Nanobody substitutions against a DjlA N-terminal domain-containing protein

The target is a co-chaperone DjlA N-terminal domain-containing protein from Bacillota.

Target sequence: MFLNMLNERESKDFLELALIAMNINGIIKESEKAVFQTYKMETGLQDYELVGKDYNQLVTVFQASTKKVKKAIIIELAGVLDADEEVDENERKWIEKLGIDWGFRNTEIRKMVRWVEDFNDLLKEGYEYINNR

Starting nanobody, numbered sequentially along the chain: QVQLVESGGGLVQAGGSLRLSCAASGRTDSIYSMGWFRQAPGKERDIVAAILVSDGKTYYADSVKGRFTISRDNAKNTVYLQMNSLKPEDTAVYYCNAVLRSRKGFTLSNSWGQGTQVTVSS

Computed backbone of the complex, before any changes:
């Protein structure tokens, strides 16, 4: 669980950024509300109302955050984008652009995204062993 | 792949109480949070209450705070909504929701119940 590395301001801005990421995936409004409320509860921001900050505002405000916080955000967003067990090319390009805008090398971003995908693949295999036999 | 089945809806007079239940089955170990949403005629489906599985932290919409209580029976993978002091404006179809994630939290999906009607008469 990496969201606990974020302070309150960073957690609010993470929720704003996650909204943008989920809209890339075409997530329906009701499911979007459920996922956001779950993130709010995990971060202790149960009552936070989204402001609707744009991508460039969010990239800029996170420049003051630590490299560790930015990595945690990239990993958590990669998990959001891997929601259907696949990250498509457009989703991959989006998170790579975010990481590049924060000063990471493309190879670092690709390793983090791949780690999330591999982790989710291993979890899926584990559930298949438990559920199929 | 989680199936959700609601029960407990019905007709009640204003000031009365109802208790909704939502039983989860299937891959219930993937449930990260459970909650209740409602949709009144001509309106969008909005959150009513939610509970986080890991530590039991709760959320309530302002319109129901102090009147509704969400709880979860971990052993039965069942969430309840105790609705007290019901008002006509609480009339809606109530939907159970589960947000599904591994404990490490890298993919999220939703499962929704079919809905149960709650009607509060004046």
């Amino acid at each position: 669980m990496f969201l606990n590395m974020l302070n309150e301001r960073e957690s609010k801005d993470f929720l704003e950024l996650a909204l943008i990421a989920m809209n890339i995936n075409g997530i329906i409004k009701e499911s979007e509300k459920a996922v956001f409320q779950t993130y709010k509860m995990e971060t202790g921001l149960q009552d936070y109302e989204l402001v609707g900050k744009d991508y460039n505002q969010l990239v800029t405000v996170f420049q003051a955050s630590t490299k560790k916080v930015k990595k945690a955000i990239i990993i958590e967003l990669a998990g959001v984008l891997d929601a259907d067990e696949e990250v498509d090319e457009n989703e991959r390009k989006w998170i790579e652009k975010l990481g590049i805008d924060w000063g990471f090398r493309n190879t670092e971003i690709r390793k983090m995204v791949r780690w999330v995908e591999d982790f989710n693949d291993l979890l899926k295999e584990g559930y298949e062993y438990i559920n199929n036999r | 792949q989680v199936q959700l089945v609601e029960s407990g809806g019905g007709l009640v007079q204003a000031g009365g109480s109802l208790r909704l239940s939502c039983a989860a089955s299937g891959r219930t170990d993937s449930i990260y949070s459970m909650g209740w949403f409602r949709q009144a005629p001509g309106k969008e489906r909005d959150i009513v209450a939610a509970i986080l599985v890991s530590d039991g932290k709760t959320y309530y919409a302002d319109s129901v705070k102090g009147r509704f209580t969400i709880s979860r029976d971990n052993a039965k993978n069942t969430v309840y909504l105790q609705m007290n002091s019901l008002k006509p404006e609480d009339t809606a179809v109530y939907y159970c929701n589960a947000v599904l994630r591994s404990r490490k939290g890298f993919t999220l999906s939703n499962s929704w119940g079919q809905g149960t009607q709650v009607t509060v008469s004046s």

All structures and binding outcomes here are computed predictions, with no affinity measurements behind them.

Round 1 makes D29G and L52F in the starting binder, the first baseline. D29 in CDR1 has no steady contact, and L52 in CDR2 rests on target M41. The variant ranks far worse. It has no reliably modelled pose, so contacts cannot show which substitution is responsible.

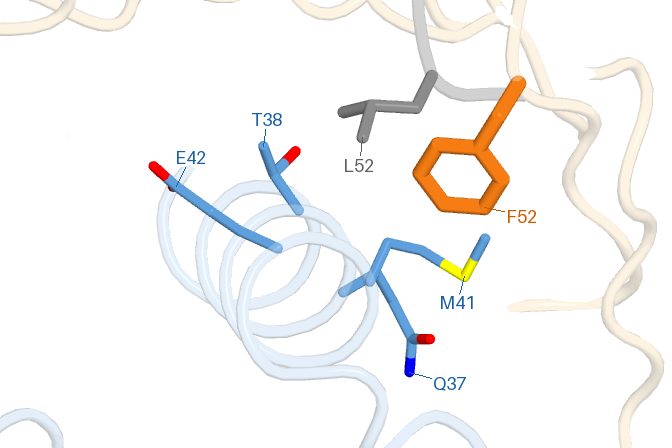
L52F near target Q37, T38, M41 and E42, with the old side chain gray, the new one orange and target residues blue. Dashes in these pictures mark polar contacts in a single prediction; some don't hold up in repeat predictions, and the text doesn't count them.

Round 2 pairs I51R with F106W. I51 in CDR2 grazes target M41, while F106 in CDR3 lies against a hydrophobic patch of target F2, I75, W115, V116 and F119. The ranking is about unchanged, and the baseline stays. R51 still only grazes M41, and W106 keeps F119 alone. The contacts do not explain why this loss costs so little.

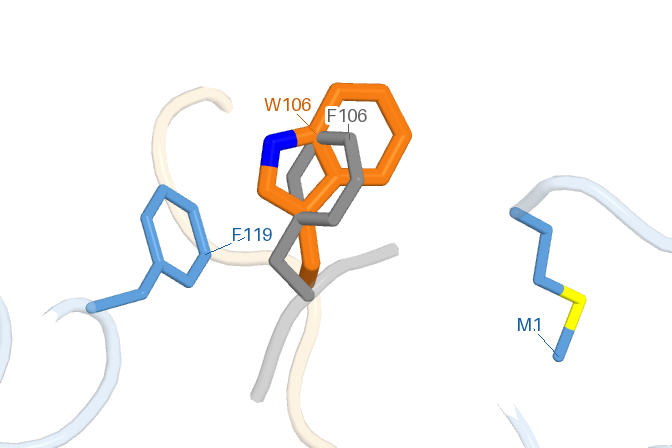
F106W beside target M1 and F119, with the old binder laid onto the new pose.

Round 3 tries D29F and V99H. D29 has no stable partner, and V99 in CDR3 sits against target helix residues A34 and T38. The pair ranks far worse, with no dependable pose. A larger, polar histidine may fit poorly against the helix, though D29F could also contribute.

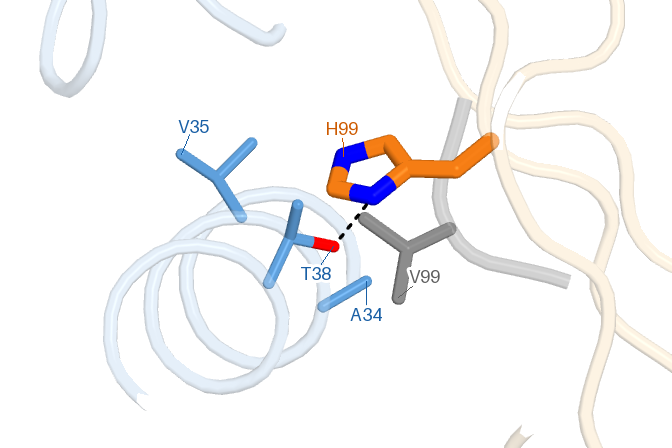
V99H beside target A34, V35 and T38.

Round 4 combines L52F, at the contact with target M41, and R101V, at a CDR3 arginine that forms a salt bridge with target E42. Predicted binding is far weaker, and the complex cannot be modelled with confidence. Valine cannot pair with glutamate, a plausible cost that is not separable here from L52F.

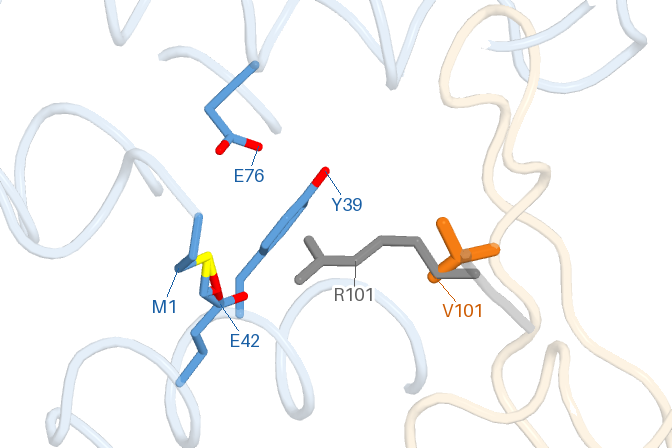
R101V near target M1, Y39, E42 and E76, with the variant laid onto the earlier pose.

Round 5 makes F106P and N110V in CDR3. F106 covers the target's hydrophobic patch, and N110 touches target S31. This design ranks better and becomes the baseline. P106 retains F2, I75 and W115, V110 still meets S31, and framework R45 gains a salt bridge to target E30. Proline may steady the loop while supplying a nonpolar surface, but the gain belongs to the pair.

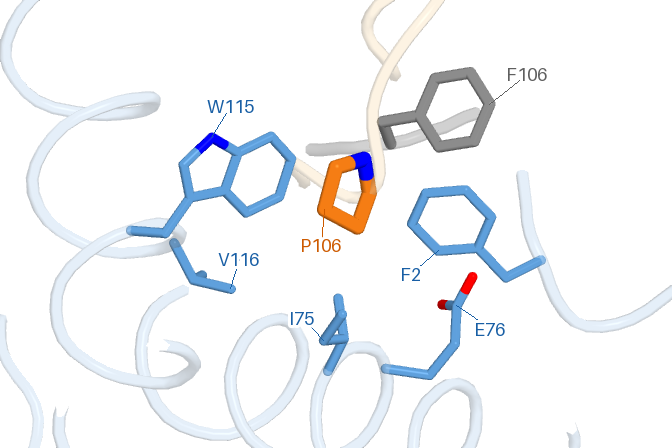
F106P among target F2, I75, E76, W115 and V116, with the old binder laid onto the new pose.

Round 6 introduces R27G and A50V. R27 in CDR1 leans on target Y127, and A50 in CDR2 on target M41. Predicted binding hardly moves, so neither is kept. G27 loses Y127, while V50 adds target Q37. Either both effects are small or they offset each other.

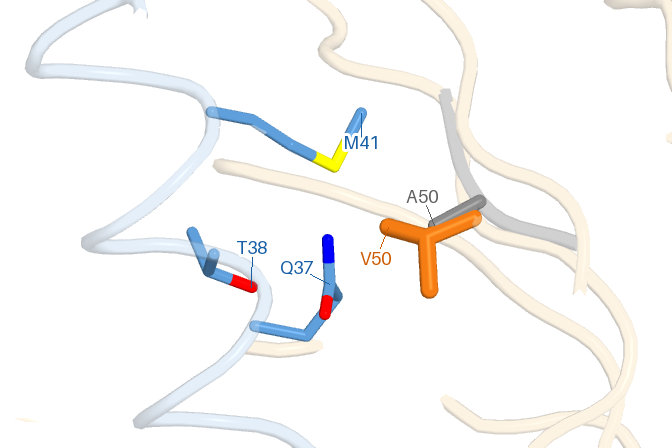
A50V beside target Q37, T38 and M41.

Round 7 tests S30G and P106K. S30 in CDR1 brushes target Y127, and P106 contacts target F2, I75 and W115. The variant is predicted to bind more weakly. G30 has no steady contact, K106 reaches only W115 and F119, and binder R101 loses a salt bridge to target E76. A flexible, charged side chain probably suits the nonpolar patch less well.

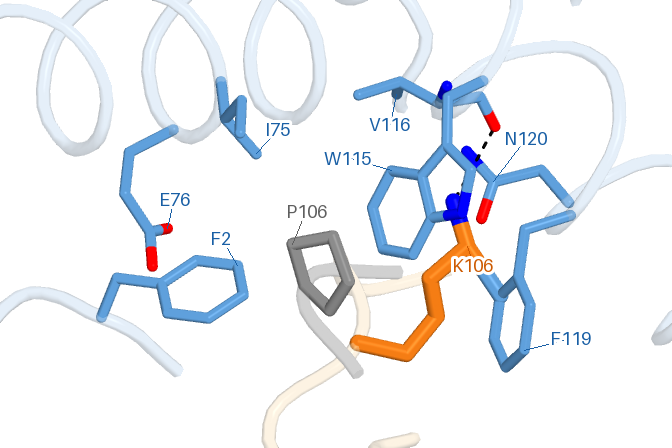
P106K among target F2, I75, E76, W115, V116, F119 and N120.

Round 8 makes V99L and V110Q, replacing valines that touch target A34 and S31, respectively. The result ranks far worse, and no trustworthy pose emerges. Both replacements are longer, so crowding against the target helix is possible.

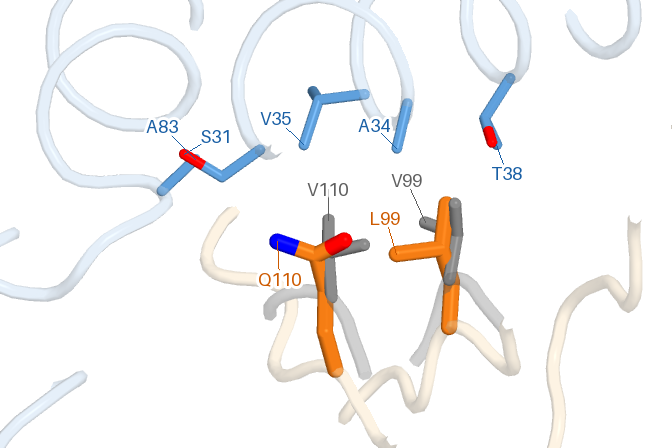
V99L and V110Q near target S31, A34, V35, T38 and A83.

Round 9 joins S33N to L52F. S33 in CDR1 hydrogen-bonds to target T38, and L52 touches target M41. The design ranks level with the baseline and is not kept. N33 preserves the hydrogen bond, and F52 contacts M41 and E42, while binder Y32 stops packing against E42. Phenylalanine can apparently fit here, so rounds 1 and 4 do not show that it is harmful in itself.

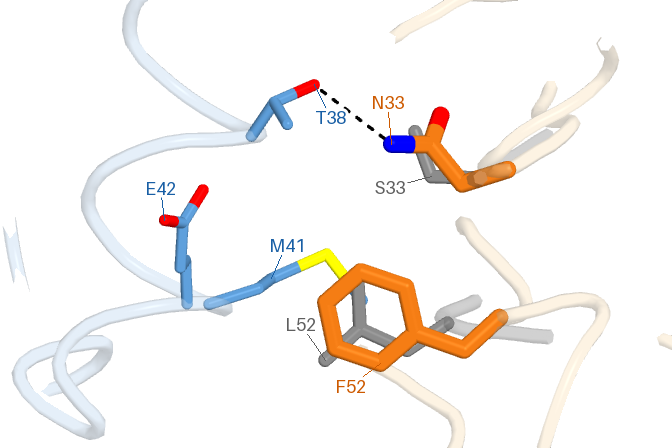
L52F and S33N beside target T38, M41 and E42.

Round 10 makes K104G and T107W in CDR3. K104 has no steady contact in this baseline, and T107 touches target F119 and N120. The variant is predicted to bind more tightly and takes over as the baseline. G104 skims target M1 and F2. W107 lies against target V35, T38, Y39 and V80, with a hydrogen bond to Y39 and a backbone one to N120, while binder L108 gives up Y39. The indole likely fills space between helices that threonine cannot, although glycine may also help the loop settle.

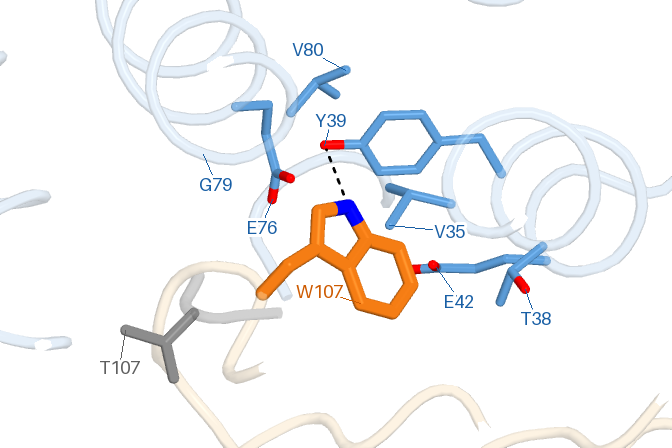
T107W among target V35, T38, Y39, E42, E76, G79 and V80.

Round 11 tries L52Y and V110G. L52 meets target M41, and V110 touches target S31 and makes a backbone hydrogen bond to target D84. The ranking is far worse, with the pose left uncertain. Glycine removes a packing side chain and may loosen CDR3, but the tyrosine could also be responsible.

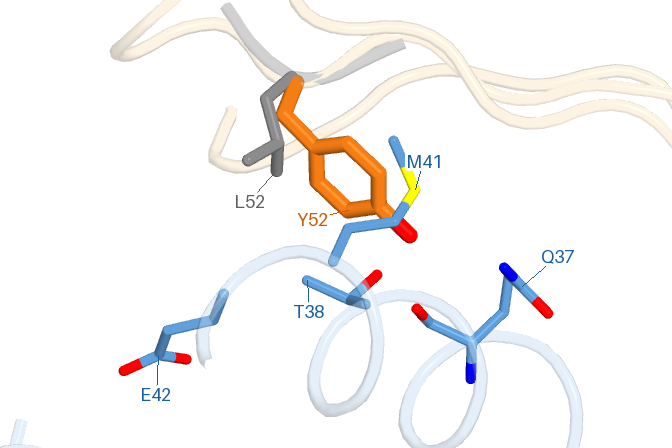
L52Y near target Q37, T38, M41 and E42, with the variant laid onto the earlier pose.

Round 12 makes R27M and L108I. R27 rests on target Y127, and L108 in CDR3 on target L123. The pair ranks better, and both substitutions enter the baseline. M27 keeps Y127, I108 turns to target V35, and binder V110 and W112 gain packing on target A34. W107 now lies against target F119, N120 and L123. Closer nonpolar packing along the helix may outweigh several lost polar contacts, including the bridge from binder R45 to target E30.

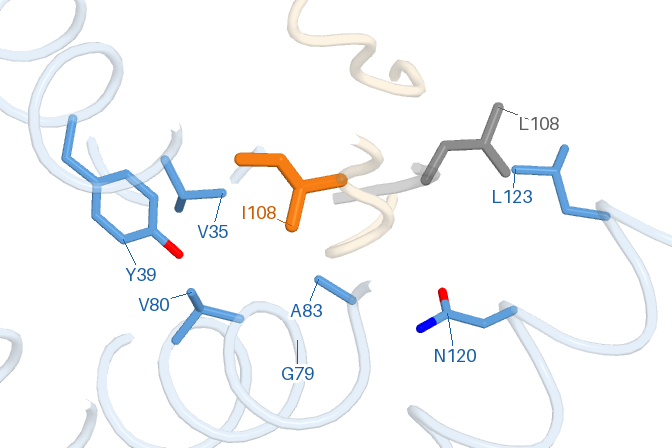
L108I among target V35, Y39, G79, V80, A83, N120 and L123.

Round 13 combines Y32N and P106F. Y32 in CDR1 spans target M1, T38 and E42, and P106 now touches target I75, W115, V116 and F119. Binding is predicted to be far weaker. N32 retains only a hydrogen bond to E42, F106 contacts F2, W115 and F119, and binder G105 loses its backbone hydrogen bond to target M1. Losing the tyrosine's broad face and the proline's rigidity could both matter.

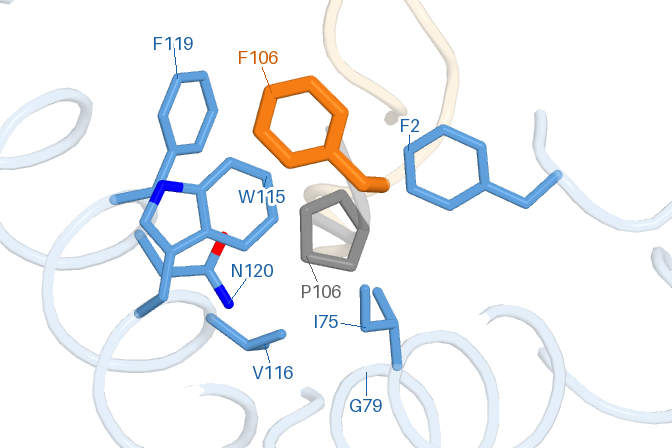
P106F among target F2, I75, G79, W115, V116, F119 and N120.

Round 14 makes V99H and I108L. V99 touches target A34 and T38, and I108 touches target V35. This variant ranks far worse. H99 hydrogen-bonds to T38 and the backbone of A34 and V35, but L108 only grazes target A83, and binder V110 and W112 lose some helix packing. The new bonds may not repay the cost of burying a larger polar group and disturbing its neighbours.

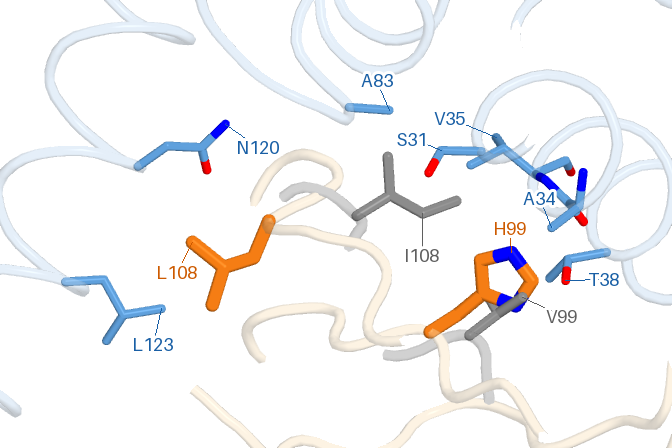
V99H and I108L near target S31, A34, V35, T38, A83, N120 and L123.

Round 15 tests S30L and P106G. S30 now hydrogen-bonds to target Y127, and P106 sits on the hydrophobic patch. Predicted binding weakens. L30 cannot make that bond, G106 merely skims the patch, and binder G105 loses its bond to target M1. The lost hydrogen bonds and a looser, less filled loop are plausible causes.

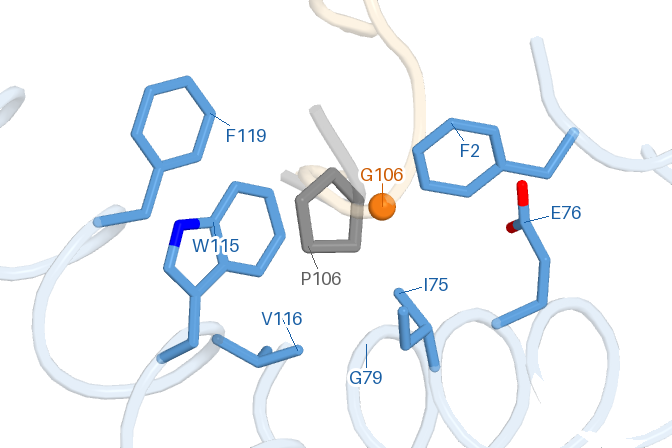
P106G among target F2, I75, E76, G79, W115, V116 and F119.

Round 16 makes Y59E and S102G. Y59 in CDR2 covers target Q37, M41 and Q46, while S102 in CDR3 lightly touches target M1, F119 and L123. The design ranks far worse. E59 keeps M41 and Q46 and forms a salt bridge with target K40, but leaves Q37. G102 has no steady contact. An exposed charge pair may be a poor trade for an aromatic face, and glycine may also unsettle CDR3.

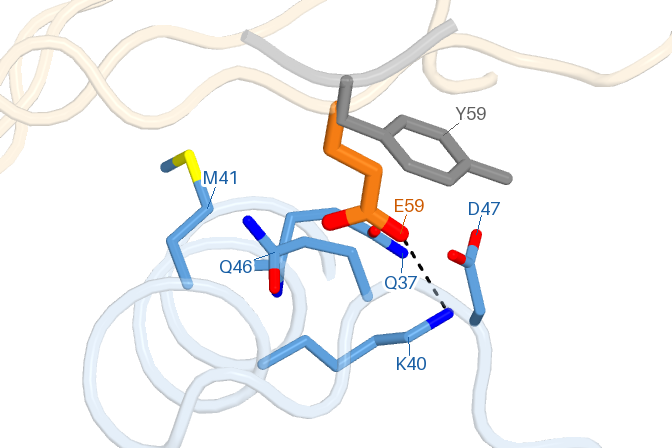
Y59E near target Q37, K40, M41, Q46 and D47.

Round 17 introduces G104N and G105R in CDR3. G104 brushes target M1 and F119, and G105 hydrogen-bonds to M1, backbone to backbone. The variant is predicted to bind far more weakly. N104 still grazes M1, while R105 packs against F119 without that bond. This turn may need backbone angles that glycine adopts most easily.

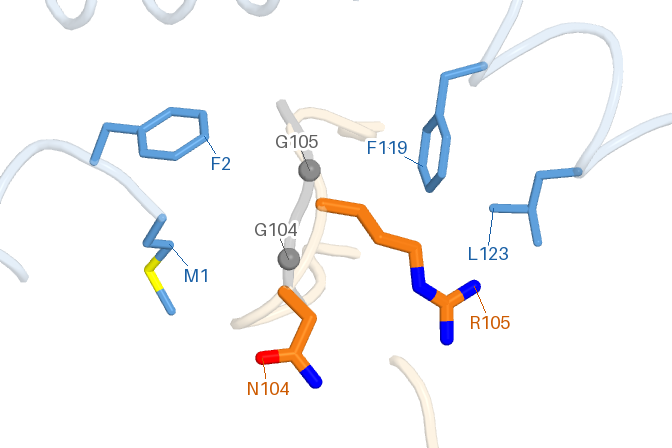
G104N and G105R near target M1, F2, F119 and L123.

Round 18 pairs A50R with R101K. A50 touches target M41, and R101 contacts target M1 and forms salt bridges with target E42 and E76. The pair ranks worse. R50 spreads over target A34, Q37 and M41, while K101 keeps M1 and E76 but loses E42. Arginine's broad charged group probably spans two glutamates better than lysine does, though the bulk of R50 may contribute.

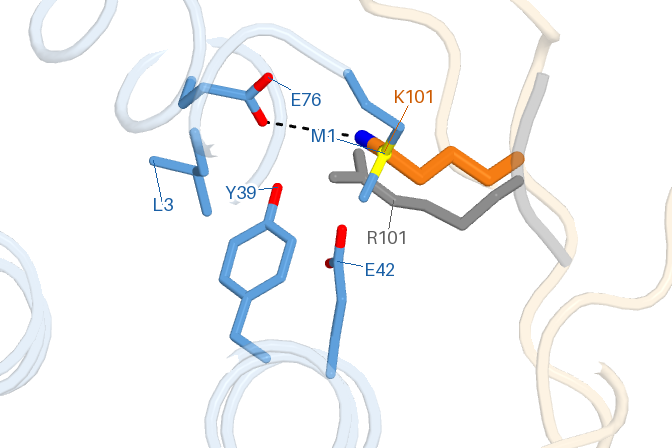
R101K near target M1, L3, Y39, E42 and E76.

The best design overall is the round 12 baseline, carrying R27M, K104G, F106P, T107W, L108I and N110V. It ranks far better than the start and has a confidently modelled interface.

Final sequence: QVQLVESGGGLVQAGGSLRLSCAASGMTDSIYSMGWFRQAPGKERDIVAAILVSDGKTYYADSVKGRFTISRDNAKNTVYLQMNSLKPEDTAVYYCNAVLRSRGGPWISVSWGQGTQVTVSS

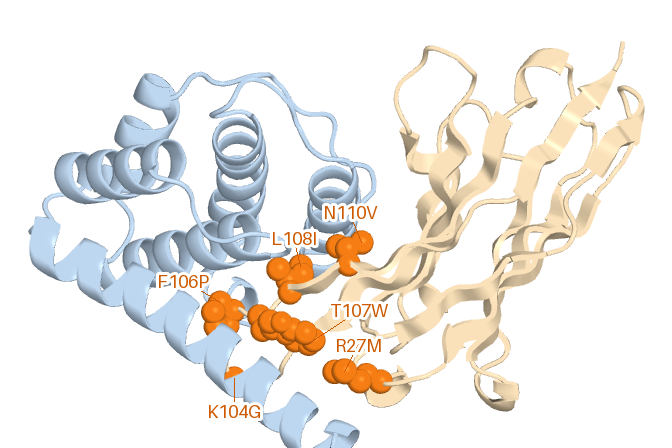
The final complex, with the target pale blue, the binder pale orange and the side chains that differ from the start as orange spheres.

The predictions favor a binder that grips the target helix from E30 to E42 while CDR3 reaches the neighbouring hydrophobic patch. Compact, branched V99, I108 and V110 suit target S31, A34, V35 and T38, supported by framework F37 and W112. Binder A50, L52 and Y59 cover target M41. At the patch, the favored arrangement is a glycine turn at 104 and 105, proline at 106 against target I75, W115, V116 and F119, and a large aromatic at 107.

Around this core, the models favor binder R101 between target E42 and E76, acidic framework E44 and D46 beside target K33, tyrosine at 32, and small hydrogen-bonding side chains at 30 and 33 for target Y127 and T38. Since every substitution was tested with a partner, these preferences remain inferences. The predictions argue against enlarging position 99, placing lysine or glycine at 106, adding side chains to the glycine turn, or trading the tyrosines at 32 and 59 for smaller polar residues, even when a new hydrogen bond or salt bridge appears.